Engineer: The target is a YprB ribonuclease H-like domain-containing protein from Chloroflexota.

Target sequence: MDTEEFLVLDIETSGGDWTKFPFGFNLLFTGIRSQSLYSFYNSDSSTLSSLADILSSYKGTIVTFNGVKFDFPVLDYTFKSRLERNLNVYKHYDIFAEIKKQSGSPISLDRLSRYTFGSSKLEWDHKNNLSTWINKPELLIDYNKNDLDLTYEIFMRILKRMPLFLDNSSVILEPPDNSAREGSGDA

Starting minibinder: MTLAEAAERLVEEVLRTVPGPIRIGPAKDGPPEPEALRDGSVYIEVRDPSPEQWERLRARARRRR

The predicted pose of the binder on its target:
């Protein structure tokens, strides 16, 4: 069934002082993939306002890898500080959180992709993000696209009830529950 | 609604709501669009586009949103 409406979201940031998280991370841009379409949003205040509207009005599932602990706190802080708005998302599926919850064995996107597809993330030193954004933004966009693509393909496997391969095991995750759309969702 | 229909509605919402420049790739002669994202609002790229998909996207972009 291909009626599950979803998009994949992944941000890129500069900074990275985890002792000041999320305050120590500056949003550079947000990447979104939906089907064959990518859209990338810079961090100008008017663009952020539009992004906040798009996310808050989106009725499908926003899919992330570790977004509960990274992307969403950074976006929320950025929206609060720049727009005086909260991040507001109707329905979220965090693949990292679901693997941890359902298998007990957290795994990085790189290792998950390598075991499941034979594909890996490009190695990247986050210290380079700001200089790359300034001097070669297309390279940073390409890294973001790679992460969006890996996350997208993993979620497609989840929807198809196909296994994800971990270090010494596999798991078939429960897909998003339609009854959880309005954040009713702890059951 | 199909995933493809939902994706196109998301793009329509972007084109309708974003006030600044919207760049559409892939670029023919190398990609100024990703380089311009620092100074533009949004960059949209289509993976393996069909001619119909391209035409719909370009027609919507011509409405200056």
């Amino acid at each position: 069934m291909d009626t599950e409406e979803f998009l994949v979201l992944d941000i890129e940031t500069s900074g990275g002082d985890w002792t000041k998280f999320p305050f120590g991370f500056n949003l550079l841009f947000t990447g979104i993939r939906s089907q064959s379409l990518y859209s990338f949003y810079n961090s100008d205040s008017s663009t952020l306002s539009s992004l906040a509207d798009i996310l808050s009005s989106y009725k499908g599932t926003i899919v992330t890898f570790n977004g509960v602990k990274f992307d969403f706190p950074v976006l929320d802080y950025t929206f609060k500080s720049r727009l005086e708005r909260n991040l507001n998302v109707y329905k979220h599926y965090d693949i990292f959180a679901e693997i941890k919850k359902q298998s007990g064995s957290p795994i990085s996107l790189d290792r998950l992709s390598r075991y499941t597809f034979g594909s890996s993330k490009l190695e990247w030193d986050h210290k380079n993000n700001l200089s790359t954004w300034i001097n070669k933004p297309e390279l940073l966009i390409d890294y973001n696209k790679n992460d969006l693509d890996l996350t997208y393909e993993i979620f497609m496997r989840i929807l198809k009830r196909m296994p994800l391969f971990l270090d010494n095991s596999s798991v078939i995750l429960e897909p998003p529950d339609n009854s959880a759309r309005e954040g009713s969702g702890d059951a | 609604m199909t995933l493809a229909e939902a994706a196109e509605r998301l793009v329509e919402e972007v084109l309708r709501t974003v006030p600044g420049p919207i760049r559409i790739g892939p670029a023919k002669d190398g990609p100024p669009e990703p380089e311009a994202l620092r100074d533009g609002s949004v960059y949209i790229e289509v993976r393996d586009p069909s001619p119909e998909q391209w035409e719909r996207l370009r027609a919507r972009a011509r409405r200056r949103r």

Analyst: All structures and binding outcomes here are predicted, and none is measured.

Engineer: What does Y43D do in the binder's second strand?

Analyst: It underperforms the starting sequence in silico. An aromatic ring gives way to a small acid, but neither version has a reliably placed interface, so contacts cannot explain the drop.

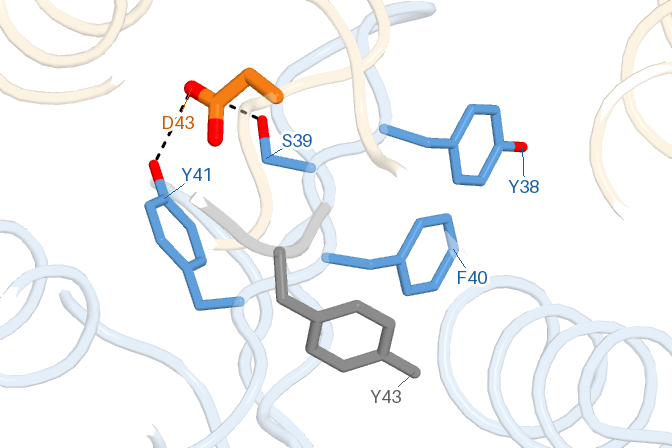
Y43D near target Y38 to Y41, with the old binder overlaid on the new pose; close-ups show old side chains gray, new ones orange and target residues blue. These views use one predicted model apiece and draw its polar contacts as dashes; some don't hold up in repeat predictions, and the text doesn't count them.

Engineer: What about L3H and A4H in the first helix, with P31R in a loop?

Analyst: Predicted binding is about the same. The histidines and arginine add polar groups, yet the binder still has no definite placement. We keep the starting sequence.

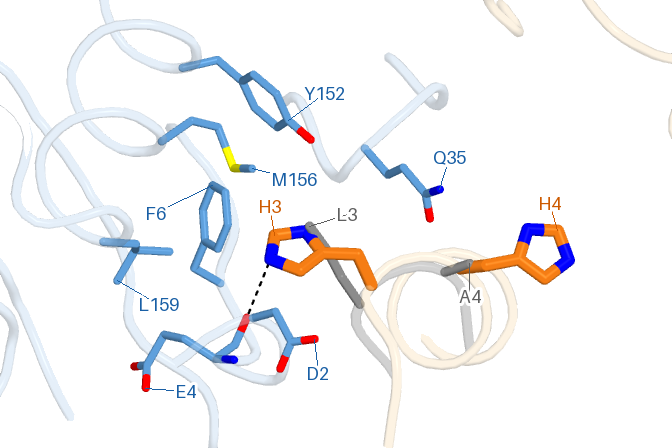
L3H and A4H, with target residues including E4, F6 and Q35.

Engineer: And L3Y, R38Y and V42E together?

Analyst: Predicted affinity decreases. This candidate adds aromatics to the first helix and a loop, and an acid to the second strand. With both poses uncertain, I cannot single out a cause.

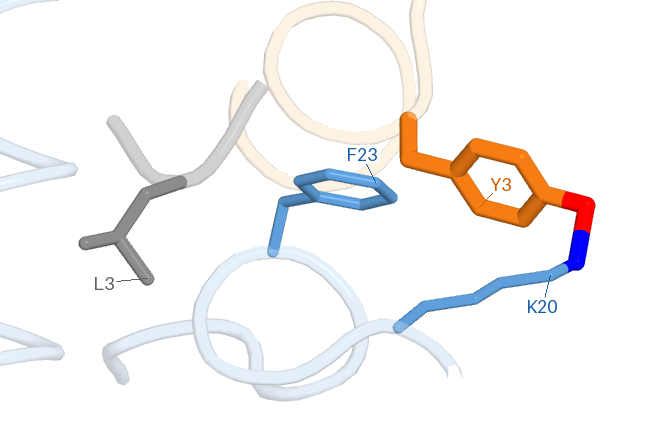
L3Y near target K20 and F23, with the old binder overlaid on the new pose.

Engineer: How does E13R with S41G and R47F fare?

Analyst: Predicted binding is far stronger, and a defined interface appears. Binder R13, in the first helix, hydrogen-bonds to target S57. Loop residue G41 grazes target F40 to N42 and T47, where lacking a side chain may ease a close approach. Binder F47 rests against target R33 and Q35 to Y38, with a backbone hydrogen bond to S36. The mutations share the credit, and this becomes the parent sequence.

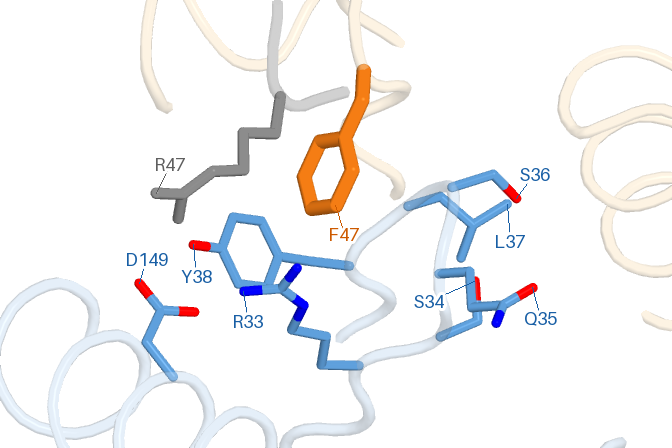
R47F beside target R33 to Y38 and D149.

Engineer: What happens with T17I, in the first helix?

Analyst: It underperforms the parent sequence by a wide margin in silico, and the pose becomes unreliable. Binder T17 sits against target S50 and I54, its backbone hydrogen-bonding to S50. Isoleucine replaces the hydroxyl with hydrocarbon, which ought to suit I54, so these contacts leave the loss unexplained.

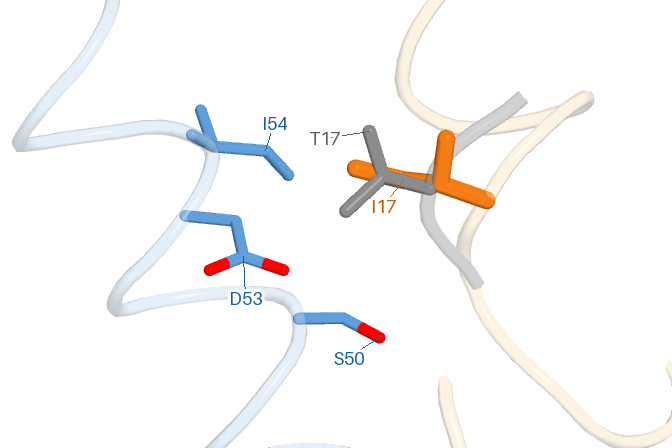
T17I with target S50, D53 and I54.

Engineer: And T17Q at the same spot?

Analyst: Predicted affinity is essentially unchanged. Glutamine keeps the backbone bond to target S50 and the contact with I54, while its packing shifts from S50 to D53. Elsewhere, binder R38 gains hydrogen bonds to target N42 and W133, and binder Y43 meets target I141, without net benefit. The parent sequence stays.

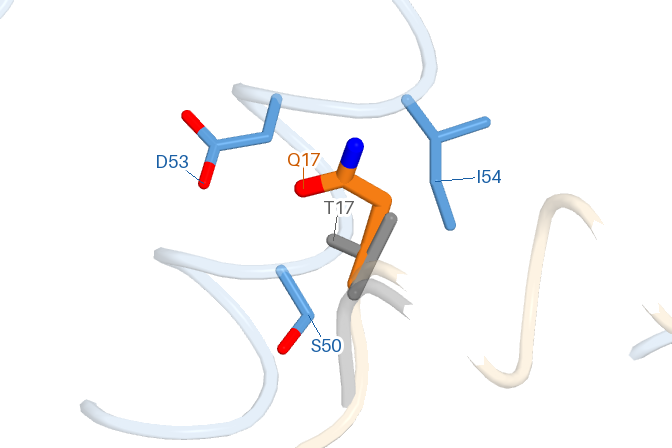
T17Q with target S50, D53 and I54.

Engineer: What does V42D do in the second strand?

Analyst: Predicted binding is much weaker, with no dependable pose. In the parent sequence, binder V42 lies against target Y41. Aspartate probably suffers from putting a charge against that ring, and it also favors strands less than valine does.

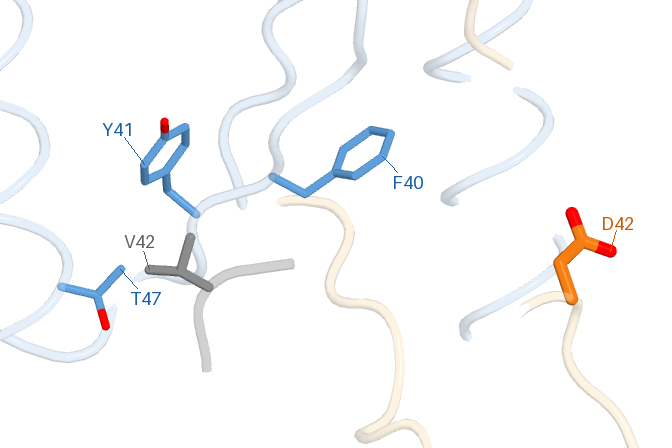
V42D near target F40, Y41 and T47, with the candidate overlaid on the parent's pose.

Engineer: How about L10K, G30E and G40K?

Analyst: Predicted affinity falls sharply, and the placement becomes uncertain. Binder L10, in the first helix, has a hydrophobic contact with target L37 that lysine would suit poorly. Among the binder's loop glycines, G30 brushes target K145, and G40 brushes N42 and D44. The new charges look complementary there, but replacing glycine may strain the loops. Any of the mutations could be responsible.

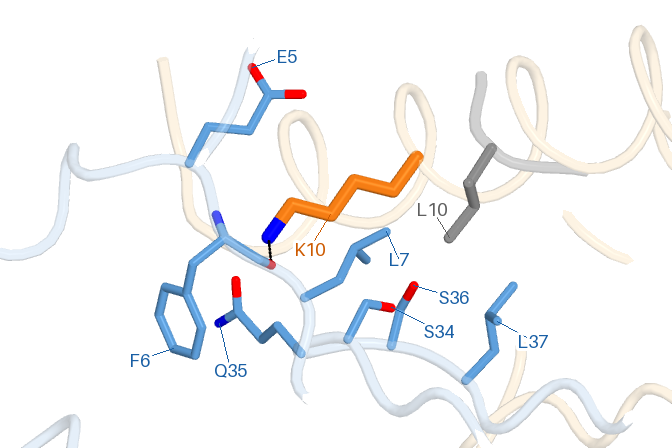
L10K with target E5 to L7 and S34 to L37.

Engineer: What comes of A7D, also in the first helix?

Analyst: The candidate underperforms in silico. Binder A7 only skims target S36 and L37, whereas aspartate hydrogen-bonds to S34 and S36 and presses on L37. Despite these and other new contacts, binder L10 loses target L37, and binder T17 no longer packs against S50 and I54. The new bonds may come at the cost of shifting the helix.

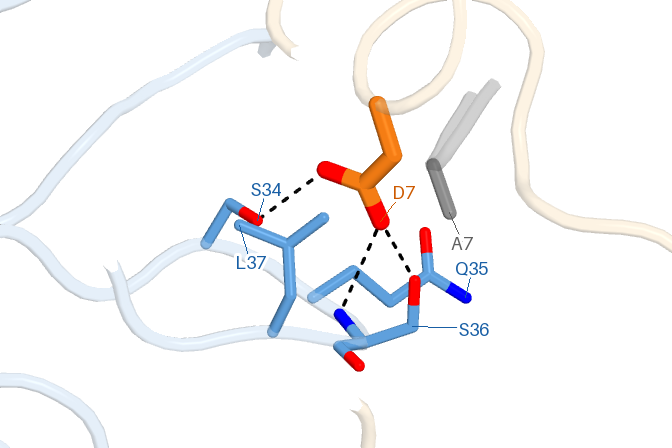
A7D beside target S34 to L37.

Engineer: Suppose we combine the loop mutations R38L, G41S and F47L?

Analyst: Predicted binding weakens greatly, leaving no trustworthy pose. Leucine cannot reproduce binder R38's hydrogen bond to the backbone of target I134, beside its contact with W133. Serine restores a side chain where binder G41 approaches target N42 and T47, and leucine replaces the ring lying along target R33 to Y38. Their effects cannot be separated.

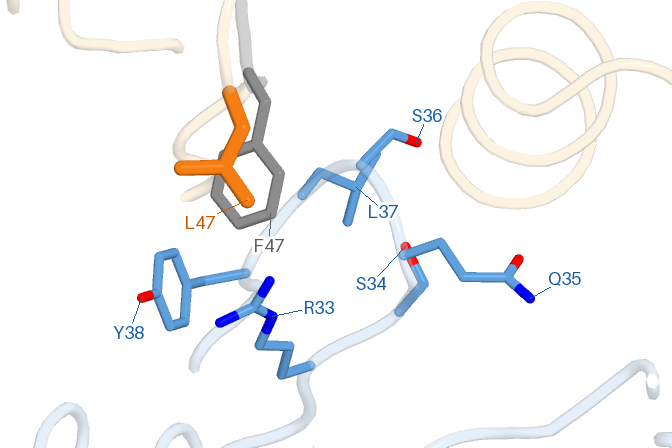
F47L beside target R33 to Y38.

Engineer: And A7G, R13N and F47H?

Analyst: This candidate heavily underperforms in silico, again without a settled interface. Glycine may loosen the binder's first helix near target S36 and L37. Asparagine may be too short for R13's hydrogen bond to target S57, and histidine offers a smaller, more polar ring near target Y38. None is tested alone.

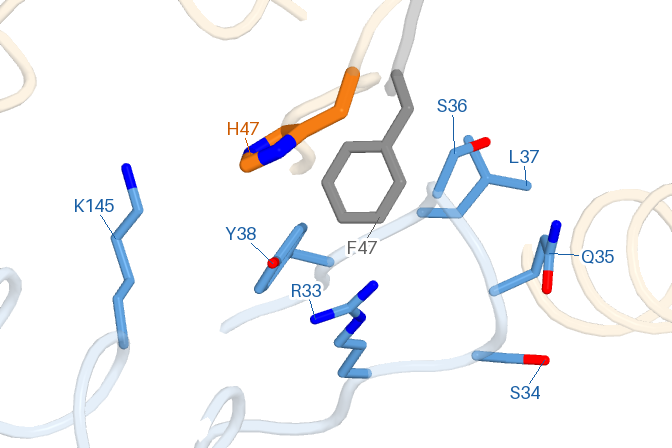
F47H with target R33 to Y38 and K145.

Engineer: What about L3I, L37S and V46T?

Analyst: Predicted affinity decreases steeply, and the pose is no longer clear. The binder's loop residue L37 nestles among target F29, F40, Y41, N42, W133 and I141, a mostly hydrophobic patch that serine could hardly fill. That is my main suspect, though binder L3 also contacts target Q35, and binder V46 lightly touches target S36 and L37.

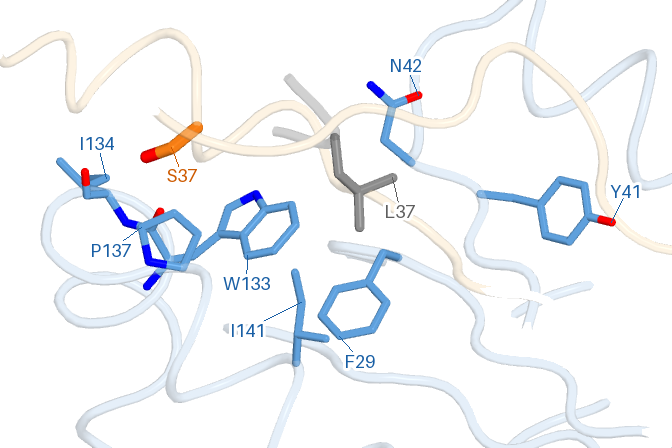
L37S near target F29, Y41, W133 and I141, with the candidate overlaid on the parent's pose.

Engineer: How do L3N, V18N and E45R turn out?

Analyst: Predicted binding is weaker. At strand position 45, arginine keeps the backbone pairing and packing with target Y38 but loses glutamate's salt bridge to target K145, a plausible cost. Binder N3 only grazes target Q35 and S36, where leucine sat against Q35, so it may contribute too. Binder N18 retains the contact with target S50.

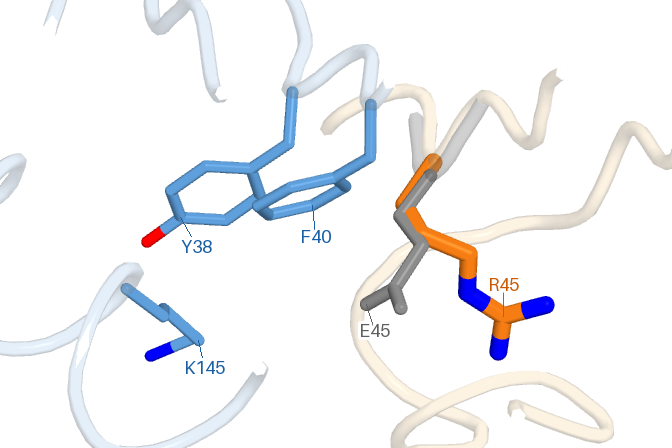
E45R with target Y38, F40 and K145.

Engineer: What about T17I together with E33D and F47R?

Analyst: It far outperforms the parent sequence in silico and replaces it. Binder R47 keeps the backbone bond to target S36 and adds a hydrogen bond to Y38 and a salt bridge to D149, despite the like charge of nearby target R33. Binder I17 keeps threonine's contacts with target S50 and I54, while loop residue D33 has no steady partner.

Since T17I alone weakens predicted binding, its effect seems to depend on its companions. Arginine's polar contacts may help, but R47 is also in the starting sequence, so it is not sufficient by itself.

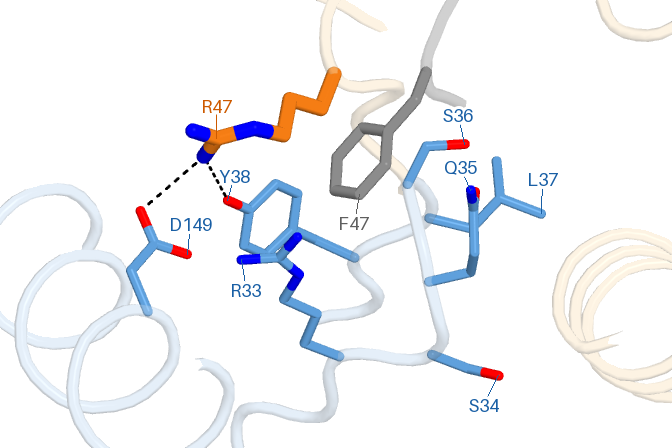
F47R beside target R33 to Y38 and D149.

Engineer: What do L3Q, I17F and R38H do?

Analyst: Predicted affinity drops a long way. Binder Q3 keeps target Q35 but loses leucine's contact with F6. The bulkier F17 retains the backbone bond to target S50 and the contact with I54, but leans onto D53 and S57. Binder H38 holds target W133 and P137 while losing arginine's hydrogen bond and packing with I134. Losses at several sites may add up.

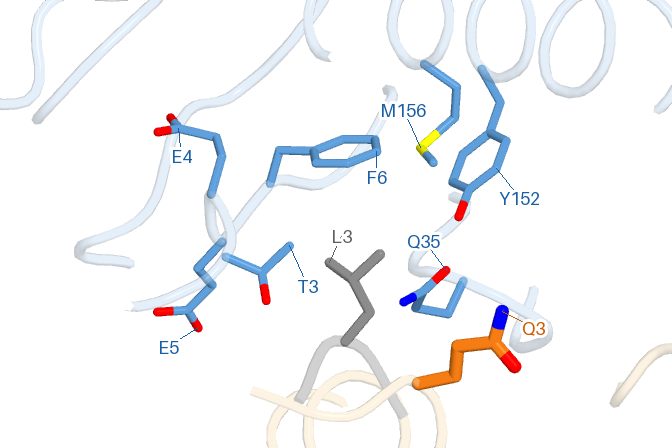
L3Q with target residues including E5, F6 and Q35.

Engineer: And W54L, in the second helix?

Analyst: Predicted binding is stronger, so the mutation is kept. Neither side chain steadily touches the target, which suggests an indirect effect, perhaps through the binder's own packing. In the first helix, binder L3 and L10 gain contacts with target S36 and L37 respectively, and A7 gains a backbone hydrogen bond to S36. Binder A6 loses target E5, and A7 loses S34 and L37.

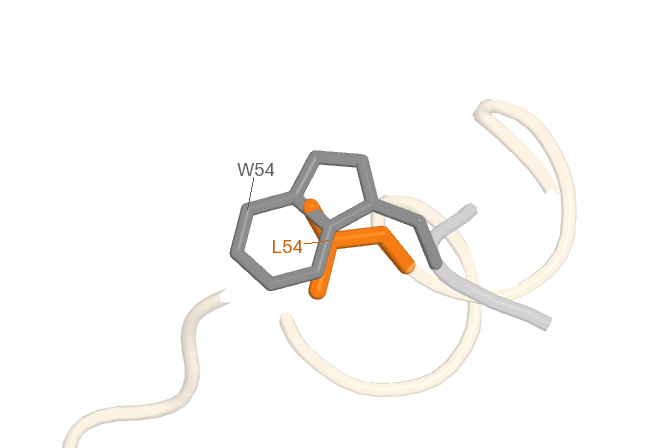
W54L, with no target residue close enough to be drawn.

Engineer: Which design comes out best overall?

Analyst: The W54L candidate, which also carries E13R, T17I, E33D and S41G, with position 47 back to arginine. Its interface is confidently modelled, and it far outperforms the starting sequence in silico.

Final sequence: MTLAEAAERLVERVLRIVPGPIRIGPAKDGPPDPEALRDGGVYIEVRDPSPEQLERLRARARRRR

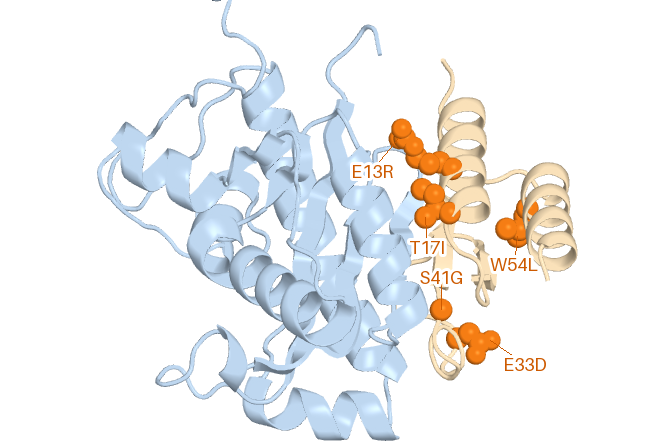
The final complex, with the target pale blue, the binder pale orange and side chains that differ from the start as orange spheres.

Engineer: So what does this target want from a binder?

Analyst: The predictions favor a strand running along the target's strand, with binder G41, Y43, E45 and R47 pairing backbone to backbone with target N42, F40, Y38 and S36. They favor a hydrophobic residue at binder 42 against target Y41 and, on evidence from combined mutations, leucine at 37 for the patch around target F29, F40 and W133, glycine at 41, an acid at 45 facing target K145, and arginine at 38 reaching the backbone near target W133.

In the first helix, the favored design has leucines at 3 and 10 against target Q35 and L37, and a small residue at 7. Binder 17 meets target S50 and I54, but its best side chain depends on context, as seems true at 47. Leucine is favored over tryptophan at 54, away from the interface.

The predictions argue against aspartate at binder 7 or 42 and, less directly, against polar replacements for the contacting leucines or a positive charge facing target K145.